# Mutational analysis of a minibinder against bacterial tRNA (cytidine(34)-2'-O)-methyltransferase

Target methyltransferase: MIDIVLYQPEIPPNTGNVMRLCANTGARLHLVRPLGFQLTDRAMIRAGLDYRELATVCVHDDWPACTAALGSRRMFAASTRGTMHYADVSYARDDVLLFGSETRGLPSPILESLPADRLIRIPMCAGSRSINLSNSVAVILYEAWRQFGFDGAHHPFGASG

Starting minibinder: MKDYLDVSGYETLEEALAAAVAFYRENGVEDPYKKLRFMIDTKNGTIYVVLPEVVDAFQKRLQ

Backbone model:
Amino acid sequence: MIDIVLYQPEIPPNTGNVMRLCANTGARLHLVRPLGFQLTDRAMIRAGLDYRELATVCVHDDWPACTAALGSRRMFAASTRGTMHYADVSYARDDVLLFGSETRGLPSPILESLPADRLIRIPMCAGSRSINLSNSVAVILYEAWRQFGFDGAHHPFGASG
Amino acid sequence: MKDYLDVSGYETLEEALAAAVAFYRENGVEDPYKKLRFMIDTKNGTIYVVLPEVVDAFQKRLQ
């Protein structure tokens, strides 16, 4: 499936939503420190549910540690500076989707380290604000999963249809 | 050796990481810092640290 990297995320509910999204899709989640919250932060926990979600997270001390762990895998960075439309990418399994922090985005050195065709954006109407982190992850992750034929998804009508 | 560590009692991520690294290093794991996986129960906030090869089996045990 896809690996998701959140670079120095700041807002607990956003990371909590991304954790649940990864659990729902089979994507693997990576967090690059420093984080703006503790993993035990109550805002990351969805209240009132009777079922248990067990999210798996790899935590990296810094960006070099993260890149070392990911190796030679293709990486696409979501950025408003990107000229590649997210849906124009042909995604492959084990591709990495990289997202910046809520207030600062991704540092210029990281963006500059990637080829221009690996900087992707989600189109917005003129005058729109930036898209929330967890919404951005959902949009791009589900496009990649759609390209994989939603393989692994539960099909209430018997799948082979 | 125990195949998980409960780190829910630590106040900070740094303390939890240090405890997990020490735990796995004492159990013979080379460079454990690069291998740790945090598994978080989103219902109650319990946090476990496991090695990658344990993730699937551990998840099944908790369900």

All structures, and all effects of mutations on binding, were computed rather than measured.

## 1. Position 42

Aspartate in place of binder Thr42 was computed to be unfavorable, and the starting design remained the baseline. The mutation added negative charge to a loop, but neither design could be placed reliably on the target, so contacts offered no explanation.

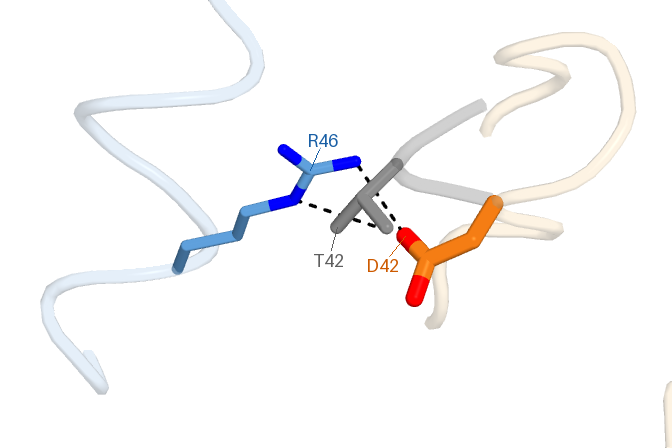
Aspartate (orange) in place of binder Thr42 (gray), with target Arg46 (blue) and the earlier binder superimposed on the mutant's pose. Here and below, any dashes link polar atoms that lie close in one sampled model; the text follows the consensus of the predictions, so the two can differ.

## 2. Positions 17 and 33

Isoleucine in place of binder Leu17, with arginine in place of Tyr33, gave a far better predicted binder, which became the baseline. A well-defined pose emerged, with binder loop residue Arg33 forming a salt bridge to target Asp61 despite the nearby positive charge of the target's own Arg33. Ile17, in the binder's first helix, only grazed target Arg33. Charge pairing plausibly helped, although the two mutations were not separated here.

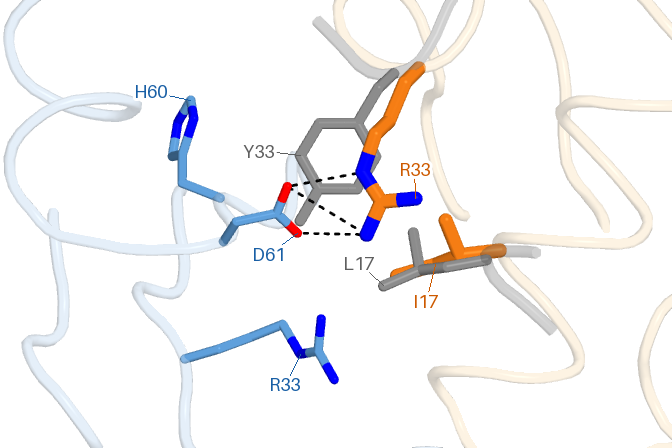
Arginine in place of binder Tyr33 and isoleucine in place of Leu17, with target Arg33, His60 and Asp61.

## 3. Position 8

The mutant with aspartate in place of Ser8 was a poorer predicted binder and was discarded. The loop serine had brushed target Thr40, whereas aspartate made no consistent contact. So small a difference did not clearly explain the result.

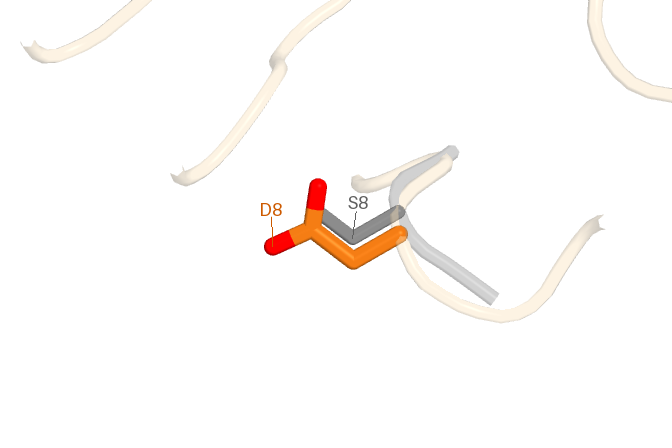
Aspartate in place of binder Ser8, with no target residue near enough to be shown.

## 4. Positions 40 and 55

Valine in place of binder Ile40, with tryptophan in place of Val55, was computed to be strongly unfavorable and was not retained. In the baseline, Ile40 of the first strand rested against target Met19 and Leu39 and shared a backbone hydrogen bond with target Ala55, while Val55 of the second helix met target Thr56. The mutant had no reliable pose. A shorter side chain at 40, crowding at 55, or both could have been responsible.

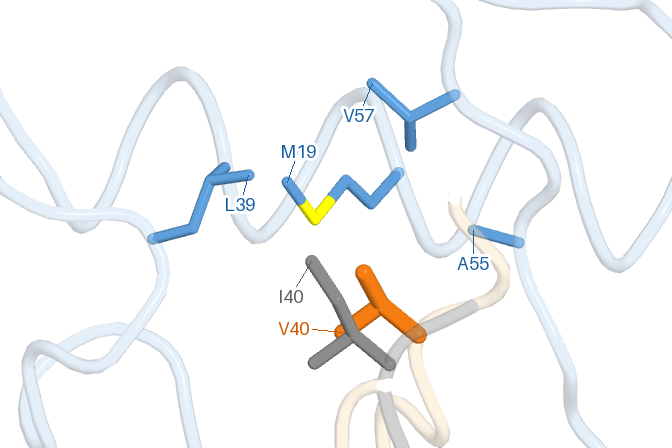
Valine in place of binder Ile40, with target Met19, Leu39, Ala55 and Val57.

## 5. Position 14

Aspartate in place of binder Glu14 was computed to be favorable and was carried forward. From the first helix, either acid formed a salt bridge with target Arg33, and the shorter one may have done so with less loss of flexibility. Hydrogen bonds also appeared between binder Arg33 and the backbone of target Val59, and between the backbone of binder Asn44 and target Arg42.

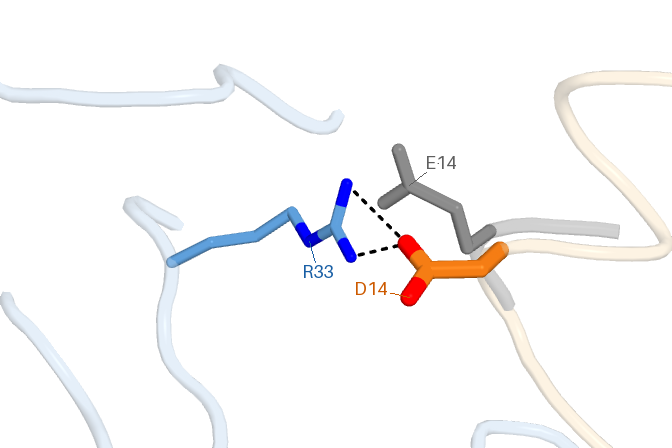
Aspartate in place of binder Glu14, with target Arg33.

## 6. Positions 39 and 59

With isoleucine in place of Met39 and lysine in place of Gln59, the mutant was a better predicted binder and became the baseline. Ile39, in the first strand, lay against target Leu54 and Thr56, as methionine had. In the second helix, Lys59 kept glutamine's packing with target Leu54 but hydrogen-bonded to target Thr56 instead of the Leu54 backbone. The bond from binder Asn44 to target Arg42 disappeared. Neither mutation could be credited alone.

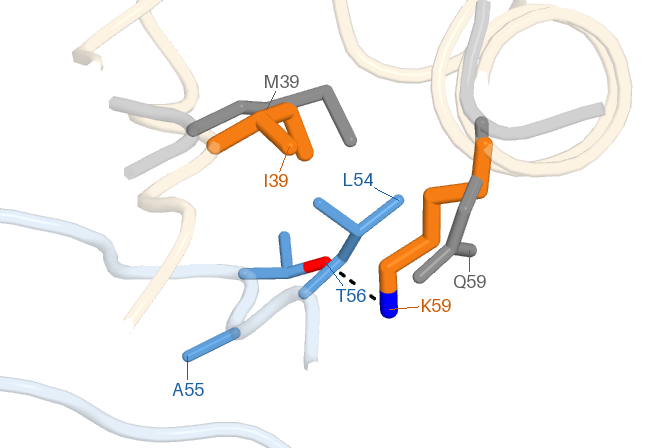
Isoleucine in place of binder Met39 and lysine in place of Gln59, with target Leu54, Ala55 and Thr56.

## 7. Position 42

Leucine in place of binder Thr42 was computed to be favorable and was adopted. Threonine had leaned on target Arg20 and hydrogen-bonded with target Arg46 and Glu53. Of those bonds, leucine kept only the backbone pairing with Glu53, but it nestled among target Met19, Arg20, Glu53 and Ala55. Binder Lys43 also gained contact with target Asp50. Covering nonpolar surface here apparently outweighed the lost hydrogen bonds.

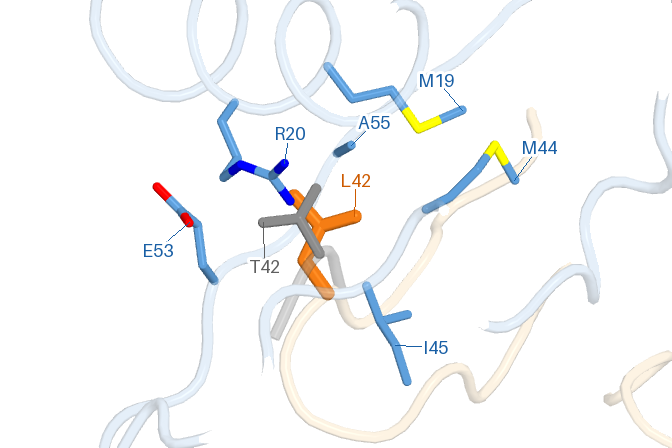
Leucine in place of binder Thr42, with target Met19, Arg20, Met44, Ile45, Glu53 and Ala55.

## 8. Position 37

Glycine in place of binder Arg37 produced a far poorer predicted binder, and the baseline stood. Arginine, in the first strand, had packed against target Cys58, whereas glycine scarcely reached target Val57 and Cys58. Binder Ile40 gained contact with target Val57, but binder Val55 lost target Thr56. Beyond removing a side chain, flexible glycine may have destabilized the strand.

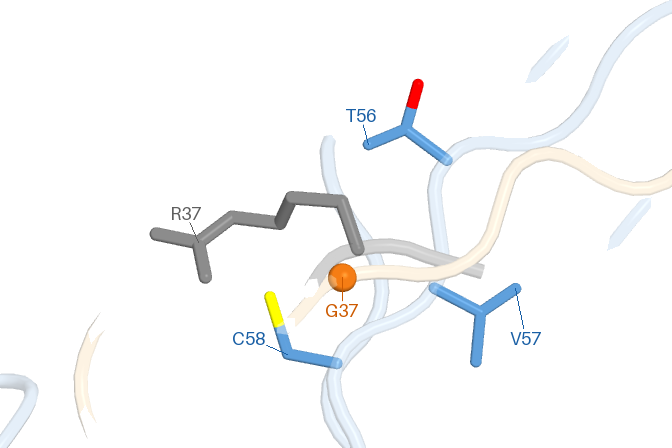
Glycine in place of binder Arg37, with target Thr56, Val57 and Cys58.

## 9. Positions 11 and 33

Asparagine in place of binder Glu11, with tyrosine in place of Arg33, was computed to be unfavorable, and neither was kept. Both residues at loop position 11 merely skimmed target Gln38 and Thr40. Tyrosine touched and hydrogen-bonded to target Asp61, but lacked arginine's salt bridge and its bond to the backbone of target Val59. Together with mutant 2, this suggested a preference for positive charge at 33, though neither comparison isolated it.

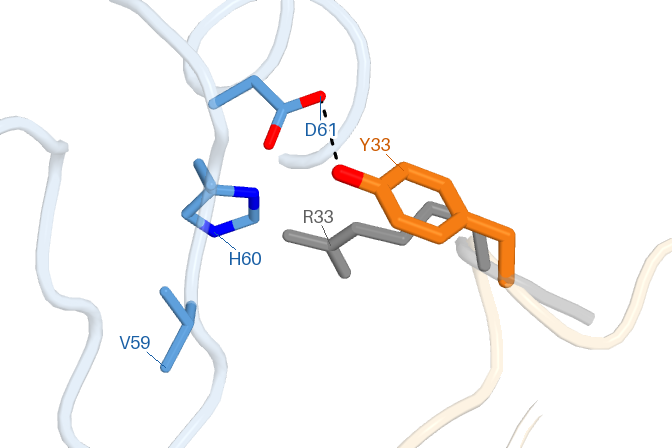
Tyrosine in place of binder Arg33, with target Val59, His60 and Asp61.

## 10. Positions 11 and 43

Arginine in place of binder Glu11 and histidine in place of Lys43 left predicted binding about the same and were not adopted. Position 11 stayed at the fringe of target Gln38 and Thr40. The loop lysine had lain along target Leu49, Asp50 and Arg52, while histidine made only glancing contact with target Ile45, Arg46, Gly48, Leu49 and Glu53. Lysine's packing seemed dispensable, unless the mutations offset each other.

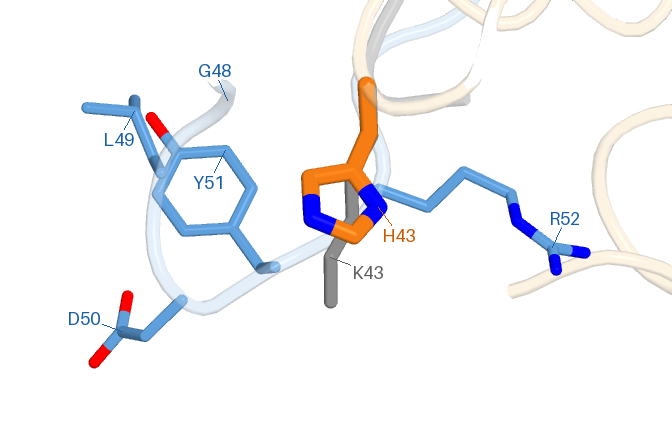
Histidine in place of binder Lys43, with target Gly48 through Arg52.

## 11. Position 59

Threonine in place of binder Lys59 was computed to be roughly neutral, and lysine stayed. Threonine preserved contact with target Leu54 but not the hydrogen bond to target Thr56, and binder Lys43 no longer rested on target Arg52. The lost hydrogen bond therefore probably contributed little.

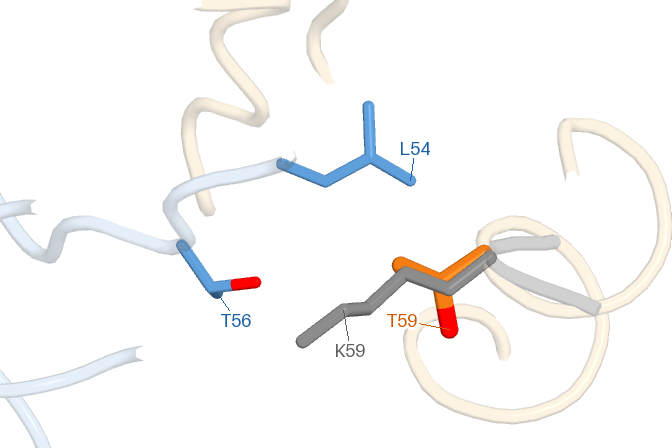
Threonine in place of binder Lys59, with target Leu54 and Thr56.

## 12. Position 40

The mutant with methionine in place of Ile40 was a comparable predicted binder and did not replace the baseline. Methionine maintained the packing with target Met19 and Leu39 and the backbone bond to target Ala55, although binder Leu42 lost contact with Ala55. This nonpolar patch seemed to accept different hydrophobic shapes of similar size.

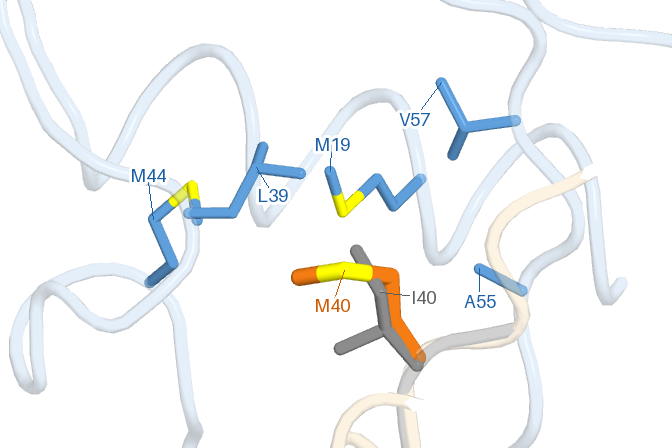
Methionine in place of binder Ile40, with target Met19, Leu39, Met44, Ala55 and Val57.

## 13. Positions 37 and 42

Threonine in place of binder Arg37, with aspartate in place of Leu42, was computed to be strongly unfavorable and was discarded. Threonine only brushed target Thr56, Val57 and Cys58, giving up arginine's packing. Aspartate formed a salt bridge with target Arg20, but lost leucine's contacts with target Met19 and Ala55 and brought negative charge close to target Glu53.

Elsewhere, binder Thr12, Phe38 and Ile39 gained packing with target Gln38, Val57 and Thr56, respectively, while binder Arg33 lost its bond to target Val59 and binder Val55 left target Thr56. Lost nonpolar contact and charge repulsion may both have mattered, but the mutations' shares were unresolved.

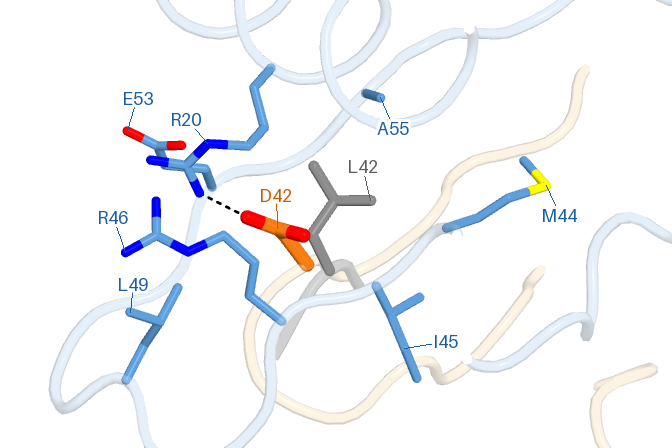
Aspartate in place of binder Leu42, with target residues including Arg20, Glu53 and Ala55.

## 14. Position 38

With isoleucine in place of Phe38, the mutant was a far poorer predicted binder and was set aside. Both residues, in the first strand, contacted target Leu39 and Val59 and paired with the backbone of target Val57. Binder Leu13 lost its packing with target Arg33, which hardly explained so large an effect. The aromatic ring may have filled the site more completely.

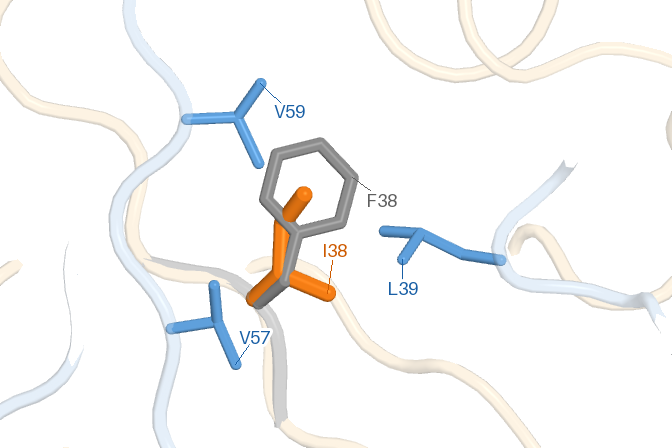
Isoleucine in place of binder Phe38, with target Leu39, Val57 and Val59.

## 15. Positions 12 and 42

Histidine in place of binder Thr12, with tyrosine in place of Leu42, was computed to be unfavorable and was not kept. Loop position 12 remained in marginal contact with target Gln38. Tyrosine retained target Ala55 but lost Met19, Arg20 and Glu53, including the backbone bond. Binder Leu13 also parted from target Arg33, and binder Asp41 lost its packing and salt bridge with target Arg52. The larger ring may have displaced the loop, though histidine could have contributed.

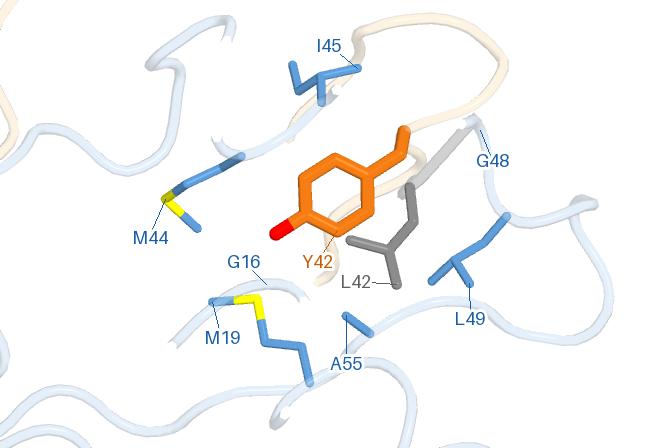
Tyrosine in place of binder Leu42, with target residues including Met19, Met44, Ile45 and Ala55.

## 16. Positions 12 and 42

Tyrosine in place of binder Thr12 and tryptophan in place of Leu42 gave a poorer predicted binder, leaving the baseline unchanged. Tyrosine now lay against target Gln38. Tryptophan kept leucine's packing partners and added target Ile45 and Tyr51, but lost the backbone bond to target Glu53.

The backbone of binder Tyr10 gained a hydrogen bond to target Thr40, and binder Ile47 reached target Ile45. However, binder Leu13, Arg33 and Ile39 lost contacts with target Arg33, Val59 and Leu54, respectively. The added bulk seemed to be accommodated at the expense of the wider interface.

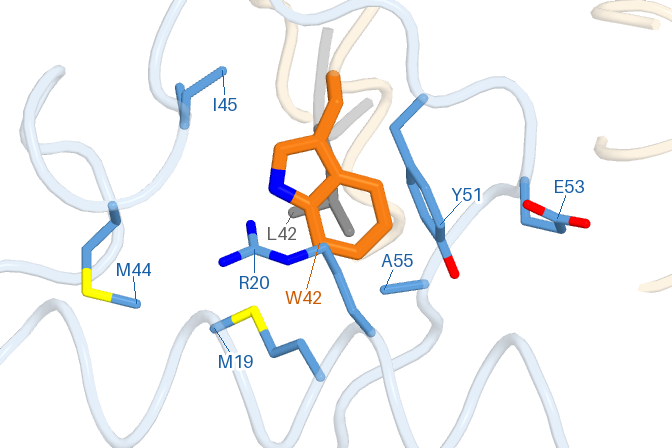
Tryptophan in place of binder Leu42, with target residues including Met19, Arg20, Ile45, Tyr51 and Glu53.

## 17. Position 62

Isoleucine in place of binder Leu62 was computed to make little difference and was not adopted. At the end of the second helix, both isomers contacted target Leu54 and hydrogen-bonded through their backbone to target Arg52, suggesting that side-chain branching mattered little there.

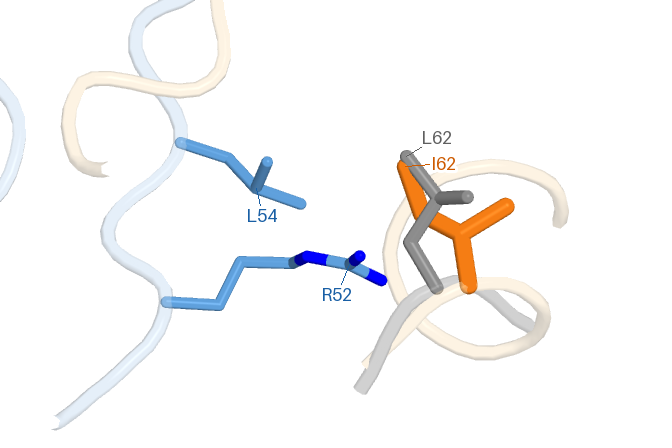
Isoleucine in place of binder Leu62, with target Arg52 and Leu54.

## 18. Position 38

Aspartate in place of binder Phe38 yielded a far poorer predicted binder and was discarded. Phenylalanine had covered target Leu39 and Val59 while pairing with the Val57 backbone, whereas the mutant could not be placed with confidence. A small, charged group probably suited this hydrophobic surface poorly. As isoleucine had also fared badly, hydrophobicity alone appeared insufficient.

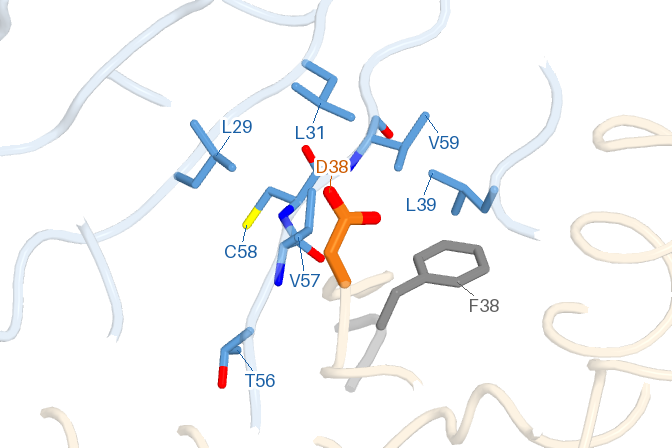
Aspartate in place of binder Phe38, superimposed on the baseline's pose, with target residues including Leu39, Val57 and Val59.

## Final design and preferences of the target

The best design was mutant 7, a far better predicted binder than the starting design, with a confidently modelled interface. It had acquired Asp14, Ile17, Arg33, Ile39, Leu42 and Lys59.

Final sequence: MKDYLDVSGYETLDEAIAAAVAFYRENGVEDPRKKLRFIIDLKNGTIYVVLPEVVDAFKKRLQ

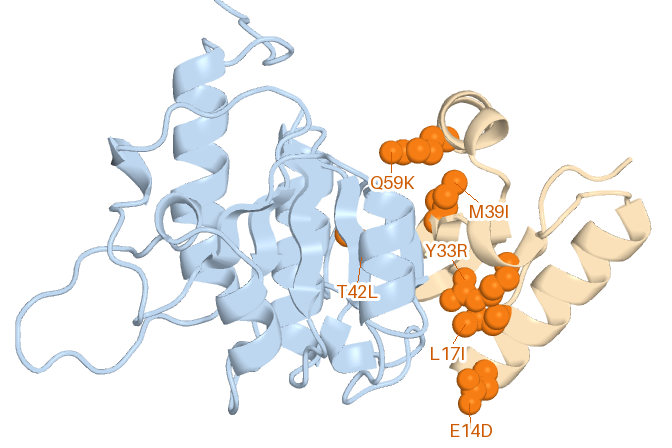
The final complex, with the target in pale blue, the binder in pale orange and side chains differing from the start as orange spheres.

The predictions favored a binder strand and adjoining loop whose backbone at 38, 40 and 42 paired with target Val57, Ala55 and Glu53. Along this segment they favored arginine at 37 against target Cys58, phenylalanine at 38 over target Leu39 and Val59, isoleucine or methionine at 40 against target Met19 and Leu39, and leucine at 42 beside target Met19 and Ala55. Complementary charges flanked it, with aspartate at 14 facing target Arg33 and, less certainly, arginine at 33 facing target Asp61. Binder positions 39, 59 and 62 covered target Leu54, with threonine tolerated at 59 and isoleucine at 62.

The predictions disfavored aspartate at binder position 8, glycine at 37, isoleucine or aspartate at 38, and aspartate at 42. Large aromatic residues at 42, and valine at 40 with tryptophan at 55, were also disfavored, although that evidence came only from double mutants.